The target was a VCBS repeat-containing protein from Hyphomicrobiales, or possibly one domain of it. The site combined a helix with neighbouring strands and loops.

Target sequence: MTIFTLALAWTPVEARTKAAAWVVKEQIAEACDGGRGTIDPVGVIERDLDGDGKSDLILSHDAIFCGDGRFGRSMFCGAQVCSVIFYVRRGGLLKKVGEVLGGGVTIGEGRRPPISMYGHGGQSVSVKWNGKAFE

Starting minibinder, 86 residues: MSKVRYKVVNPFLIDENGNKVTMKEPVIFEADEDIEFEESDFISFKKDDDDDGDIPAIAFTDLKTGKRYKAKYSNIEYIEKVEEAQ

Predicted complex (target, then binder):
Amino acid sequence: MTIFTLALAWTPVEARTKAAAWVVKEQIAEACDGGRGTIDPVGVIERDLDGDGKSDLILSHDAIFCGDGRFGRSMFCGAQVCSVIFYVRRGGLLKKVGEVLGGGVTIGEGRRPPISMYGHGGQSVSVKWNGKAFE
Amino acid sequence: MSKVRYKVVNPFLIDENGNKVTMKEPVIFEADEDIEFEESDFISFKKDDDDDGDIPAIAFTDLKTGKRYKAKYSNIEYIEKVEEAQ
Repeated sequence: MTIFTLALAWTPVEARTKAAAWVVKEQIAEACDGGRGTIDPVGVIERDLDGDGKSDLILSHDAIFCGDGRFGRSMFCGAQVCSVIFYVRRGGLLKKVGEVLGGGVTIGEGRRPPISMYGHGGQSVSVKWNGKAFE
Repeated sequence: MSKVRYKVVNPFLIDENGNKVTMKEPVIFEADEDIEFEESDFISFKKDDDDDGDIPAIAFTDLKTGKRYKAKYSNIEYIEKVEEAQ
């Protein structure tokens, strides 16, 4: 490709930790019944969510696409909303600490940022780490 | 360097010969806190009862017996940081 595209000058767009990559691979396999799938990066959010200085993870099933060509959606999606799973980093692993049905996840600012999404019927939901769970 | 202790909470593991084994007791292993686990190759587990799927797994050494196993990533839980000079 031309020098203009400068693939050599691009920084990595996604800096997933290995634990997040493992979780993503596992969730795609679950979502696609062992078949192939991909996930849109917007559904993989690595941020410090519990305030301990280490990146945690929010994984949204609405960003998963299964590659066998049938409906292409995660089996954990309903008509309007899909599983949104929260993980906190513990040691070298990400521990699942919560799961809700939602979509349109956005993250606020701060050490324990508010996490906003819409729920079933379009209502707004906001959760935040309270020391032991997202509520 | 501190070690971290992990527990495998499900009864189904893959042993070093590739056989599925059922453990009656939790399997414990240790790793250095600052070192990420090496991803093992995908392994097939039955989803629920009958479906096979390729899912990521982590290989580890049972602290008690020295035997090697693989388990689903999601079946591994952090226990504690170990800083002992015994």

On the target, helix residues A19, W22 and V23 formed a hydrophobic patch with strand residue L93. Around it lay charged K18, K25, E26, E30 and D33, and a turn at G91 and G92. All structures and changes in binding here came from computation, not measurement.

## Round 1: K47R

K47R was predicted to bind about as well as the parent sequence, meaning the best design so far. Lysine and arginine at this binder loop position both formed a salt bridge with target D33, so either positive group seemed adequate. The replacement was not kept.

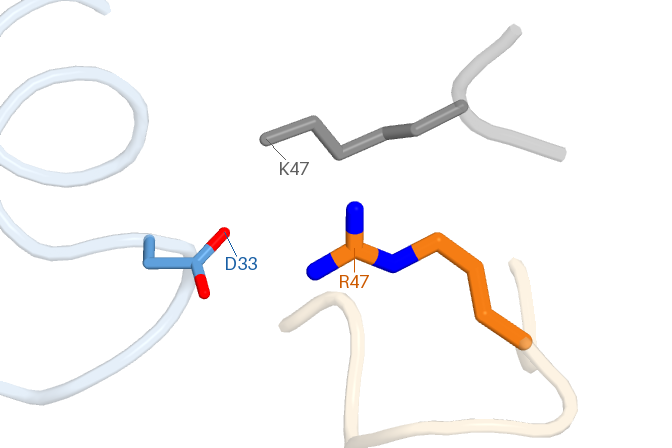
K47R beside target D33, with the old binder laid onto the new pose (old side chain gray, new orange, target residues blue). Each close-up shows one of several predicted models, with close polar atoms joined by dashes; the text goes by what most predictions agree on, which may be fewer bonds.

## Round 2: Y73L

With Y73L, predicted affinity stayed level, and tyrosine remained. From a binder loop, Y73 lay against target A19, W22, V23 and L93 and hydrogen-bonded to the L94 backbone. Leucine, smaller and lacking a hydroxyl, reached only target W22. The contacts did not explain why that loss was tolerated.

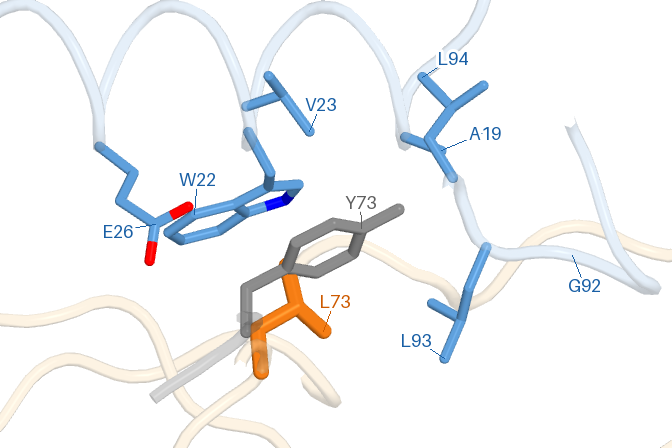
Y73L among target A19, W22, V23, L93 and L94.

## Round 3: N75D

The N75D variant was modelled as binding about as strongly as the parent sequence and was set aside. Neither amide nor acid at this loop position made lasting contact with the target. Elsewhere, binder F37 lost target L93 and binder F42 lost target K25, at no evident cost.

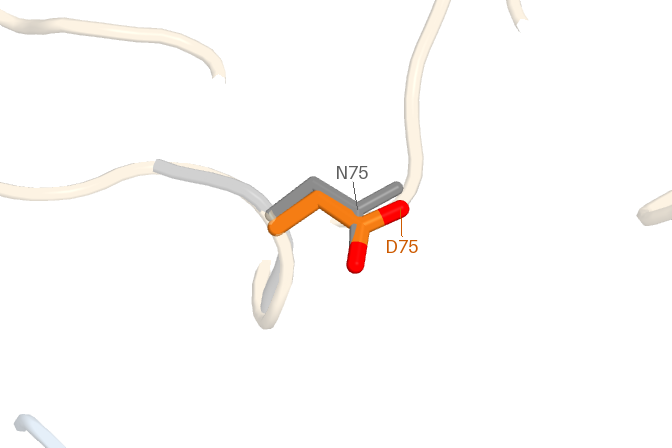
N75D, with no target residue close enough to draw.

## Round 4: I76V

Given I76V, the variant was expected to equal the parent sequence, which stayed unchanged. This binder strand position rested on target L93, and valine preserved that hydrophobic contact despite being a carbon shorter.

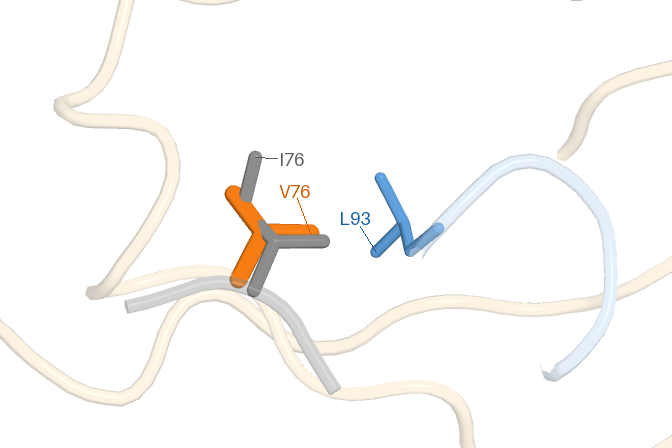
I76V beside target L93.

## Round 5: I76F

I76F came out better in predicted binding and became the parent sequence. Phenylalanine also rested on target L93, and its ring may have covered the leucine more fully than isoleucine or valine could. Binder I55 also gained contact with target A29, while binder F42 left target K25, so the benefit need not have been local.

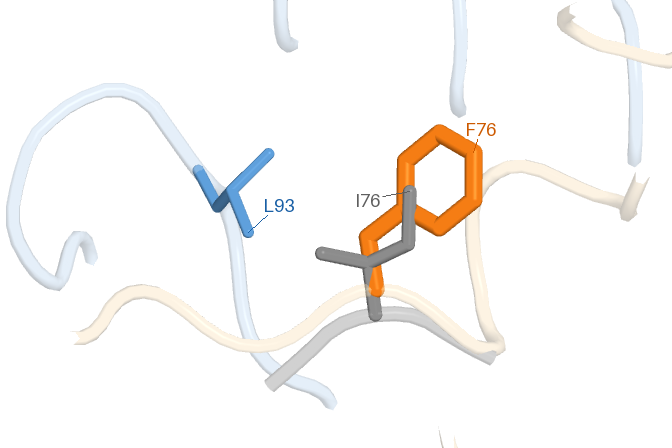
I76F beside target L93.

## Round 6: G53K

For G53K, computed affinity held steady, so glycine stayed. In this binder loop, glycine only grazed target D33, whereas lysine lay against it. The charges were complementary, but no salt bridge appeared.

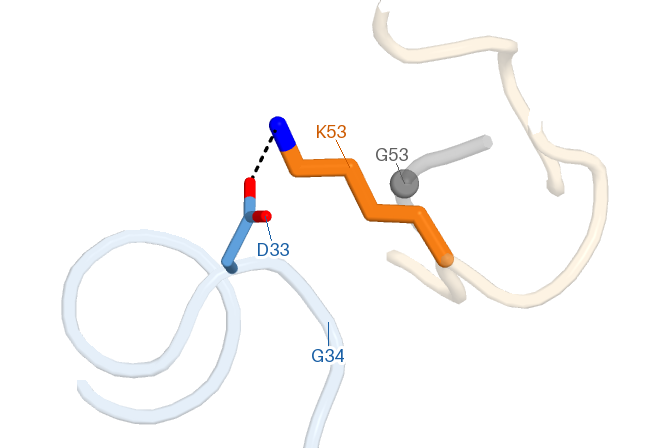
G53K near target D33 and G34.

## Round 7: K47Y

The K47Y variant was predicted to bind far less strongly and was dropped. In the parent sequence, binder K47 no longer held a steady target contact, so no broken salt bridge accounted for the drop. The variant could not be placed reliably on the target, leaving the cause unclear.

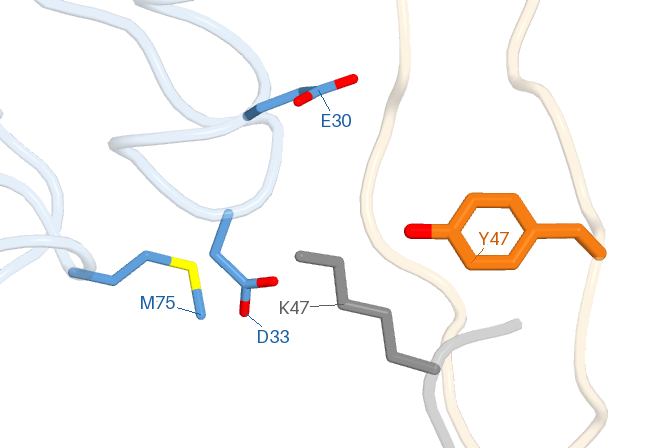
K47Y laid onto the earlier design's pose, near target E30, D33 and M75.

## Round 8: Y78W

Given Y78W, binding was expected to fall short of the parent sequence, and tyrosine stayed. On the binder strand, Y78 touched target R90 and G91, but tryptophan retained only R90, perhaps fitting the turn poorly. Binder I55 also lost target A29. New contacts from binder F42 to target K25, and binder F45 to target D33 and G34, apparently did not compensate.

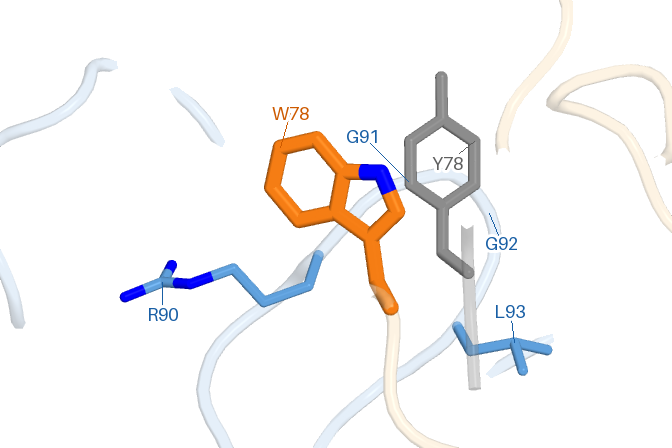
Y78W beside target R90, G91, G92 and L93.

## Round 9: Y73L

On the parent sequence carrying F76, Y73L gave worse predicted binding and was rejected. Leucine touched target W22 and V23, and its backbone hydrogen-bonded to target E26. It gave up target A19, L93 and the L94 backbone bond, suggesting that tyrosine's reach from helix to strand mattered in this background.

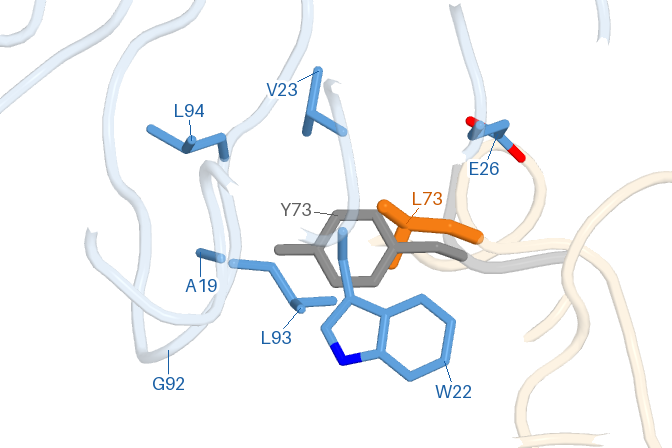
Y73L with target A19, W22, V23, E26, L93 and L94.

## Round 10: E77I

With E77I, predicted affinity fell sharply, and glutamate stayed. This binder strand residue had only brushed target L93, and the variant yielded no trustworthy bound arrangement. So slight a contact did not explain so large a loss.

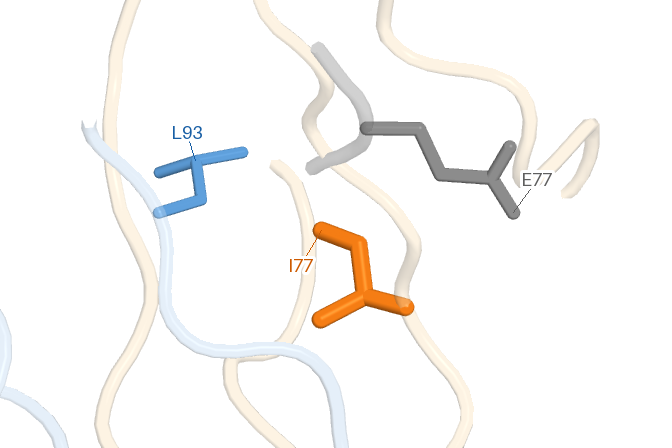
E77I laid onto the earlier design's pose, beside target L93.

## Round 11: F42P/K47Y/Y78E

The F42P/K47Y/Y78E variant was modelled as binding more strongly and became the parent sequence. Binder loop positions 42 and 47 had no persistent target contact before or after. At binder position 78, glutamate gave up target R90, kept G91 and added a hydrogen bond to the G92 backbone.

A carboxylate can accept a bond from an exposed backbone amide, which made E78 a plausible contributor, but no variant isolated it. The contacts did not reveal why K47Y, so damaging alone, was tolerated here.

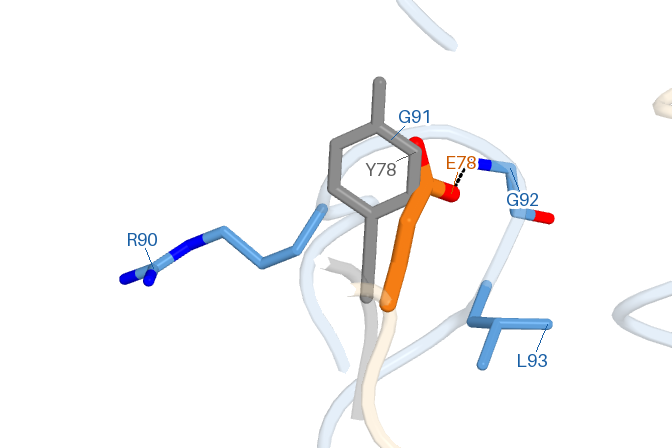
Y78E beside target R90, G91, G92 and L93.

## Round 12: P56E

Given P56E, the variant was expected to bind less well than the new parent sequence and was discarded. The binder's loop proline sat against K25, E26 and A29 on the target helix. Glutamate contacted only K25, forming a salt bridge that probably could not repay the loss of proline's fit and rigidity.

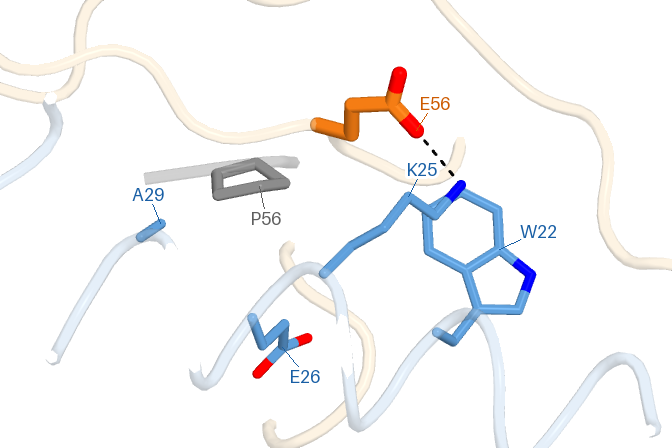
P56E against target W22, K25, E26 and A29.

## Round 13: F37M

F37M was worse in predicted binding and was not kept. The binder's loop phenylalanine lay against target W22 and L93, whereas flexible methionine only skimmed W22. Binder I35 picked up target L93, apparently without making up for the ring.

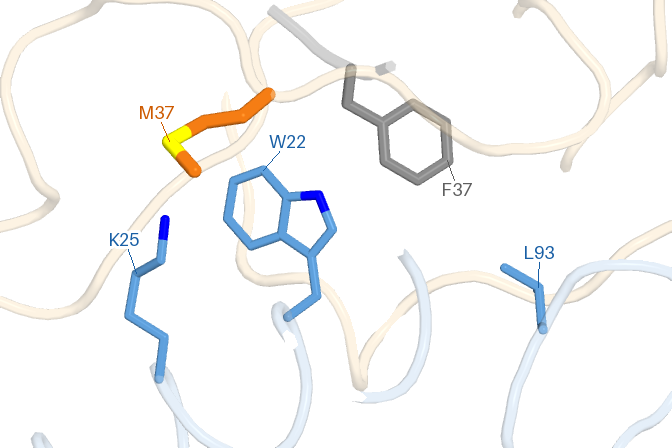
F37M near target W22, K25 and L93.

## Round 14: F37I

For F37I, computed affinity fell, so phenylalanine stayed. Isoleucine made no stable target contact, and binder E39 lost both its contact with target W22 and its salt bridge to target K25. Together with methionine, this suggested that hydrophobicity alone was insufficient and that the ring's shape mattered.

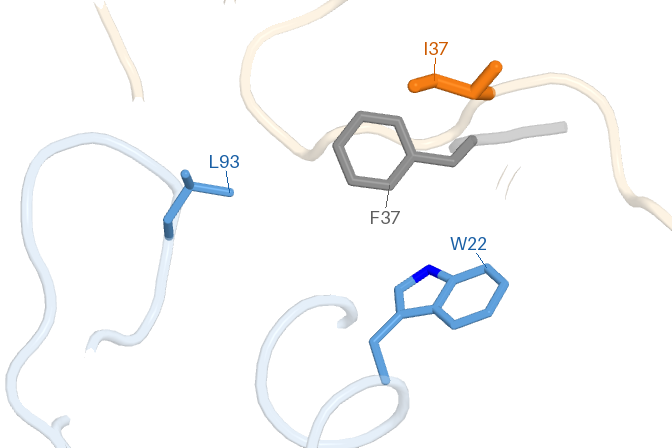
F37I near target W22 and L93.

## Round 15: Y73L

In this background, Y73L was predicted to bind far less strongly and was rejected. Binder Y73 had touched target W22, V23 and L93, with hydrogen bonds to E26 and the L94 backbone. The leucine variant had no dependable placement to compare. The same replacement had gone from neutral to harmful to severe, perhaps because successive parent sequences relied more on tyrosine.

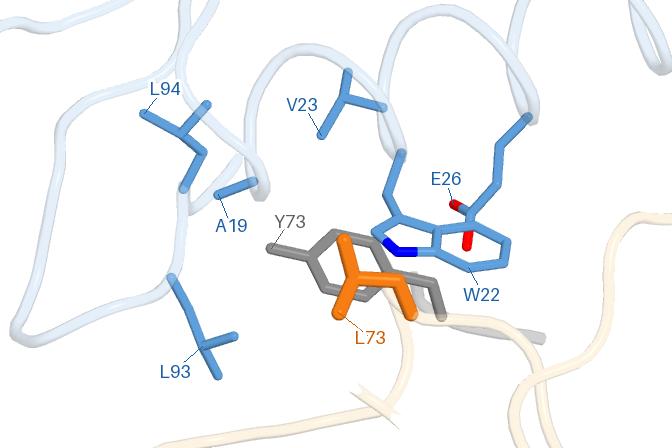
Y73L with target W22, V23, E26, L93 and L94.

## Round 16: G53K

Given G53K, the variant was expected to surpass the parent sequence in binding and was kept. Glycine had skimmed target D33 and G34, while lysine settled against acidic D33. Elsewhere, binder I35 gained target W22 and L93, binder E77 formed a salt bridge with target K95, and binder P56 lost target E26. Since lysine had met D33 in round 6 without benefit, these wider shifts may have made the difference.

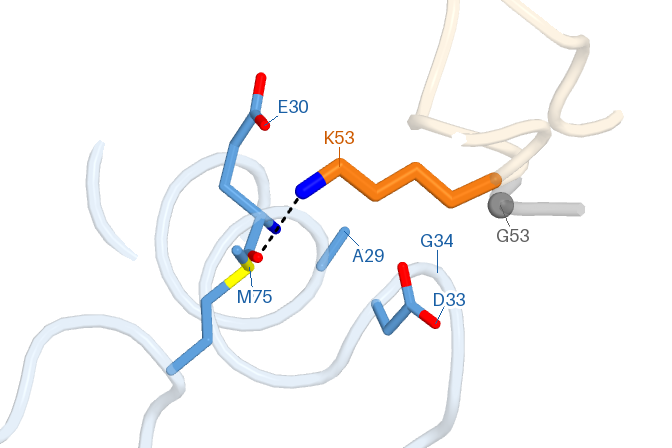
G53K near target A29, E30, D33 and G34.

## What the predictions favored

The best design carried F42P/K47Y/G53K/I76F/Y78E. It was predicted to bind far better than the start, with a confidently modelled interface.

Final sequence: MSKVRYKVVNPFLIDENGNKVTMKEPVIFEADEDIEFEESDPISFKYDDDDDKDIPAIAFTDLKTGKRYKAKYSNFEEIEKVEEAQ

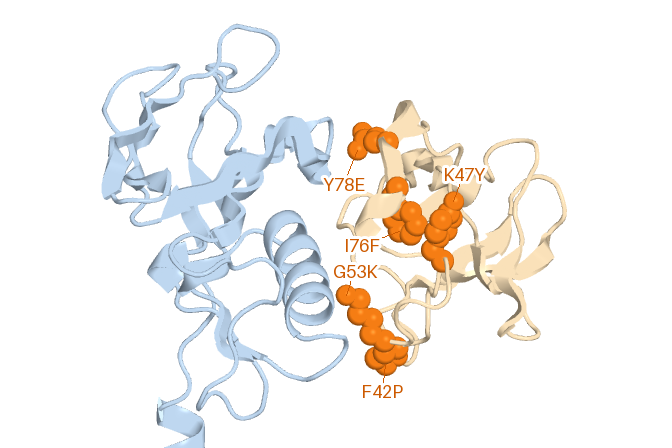
The final complex, with the target pale blue, the binder pale orange and side chains that differ from the start as orange spheres.

The predictions favored hydrophobic cover over target W22 and L93, with aromatic binder F37 and Y73 supported by Y6, I35 and I58. Phenylalanine was also preferred at binder position 76, although its contact with target L93 did not persist in the final model. Along the target helix, binder position 56 favored proline over glutamate.

Polar partners surrounded that patch. Binder E36, E39, K72 and E77 paired with target K18, K25, E30 and K95, respectively, and binder S74 hydrogen-bonded to target E26. Binder E78 at the target turn was favored as part of a combination, and binder K53 beside target D33 only in the later background.

The predictions argued against aliphatic replacements at binder positions 37 and 73, tryptophan at 78 and isoleucine at 77. They also disfavored K47Y alone, which was accepted only alongside F42P/Y78E.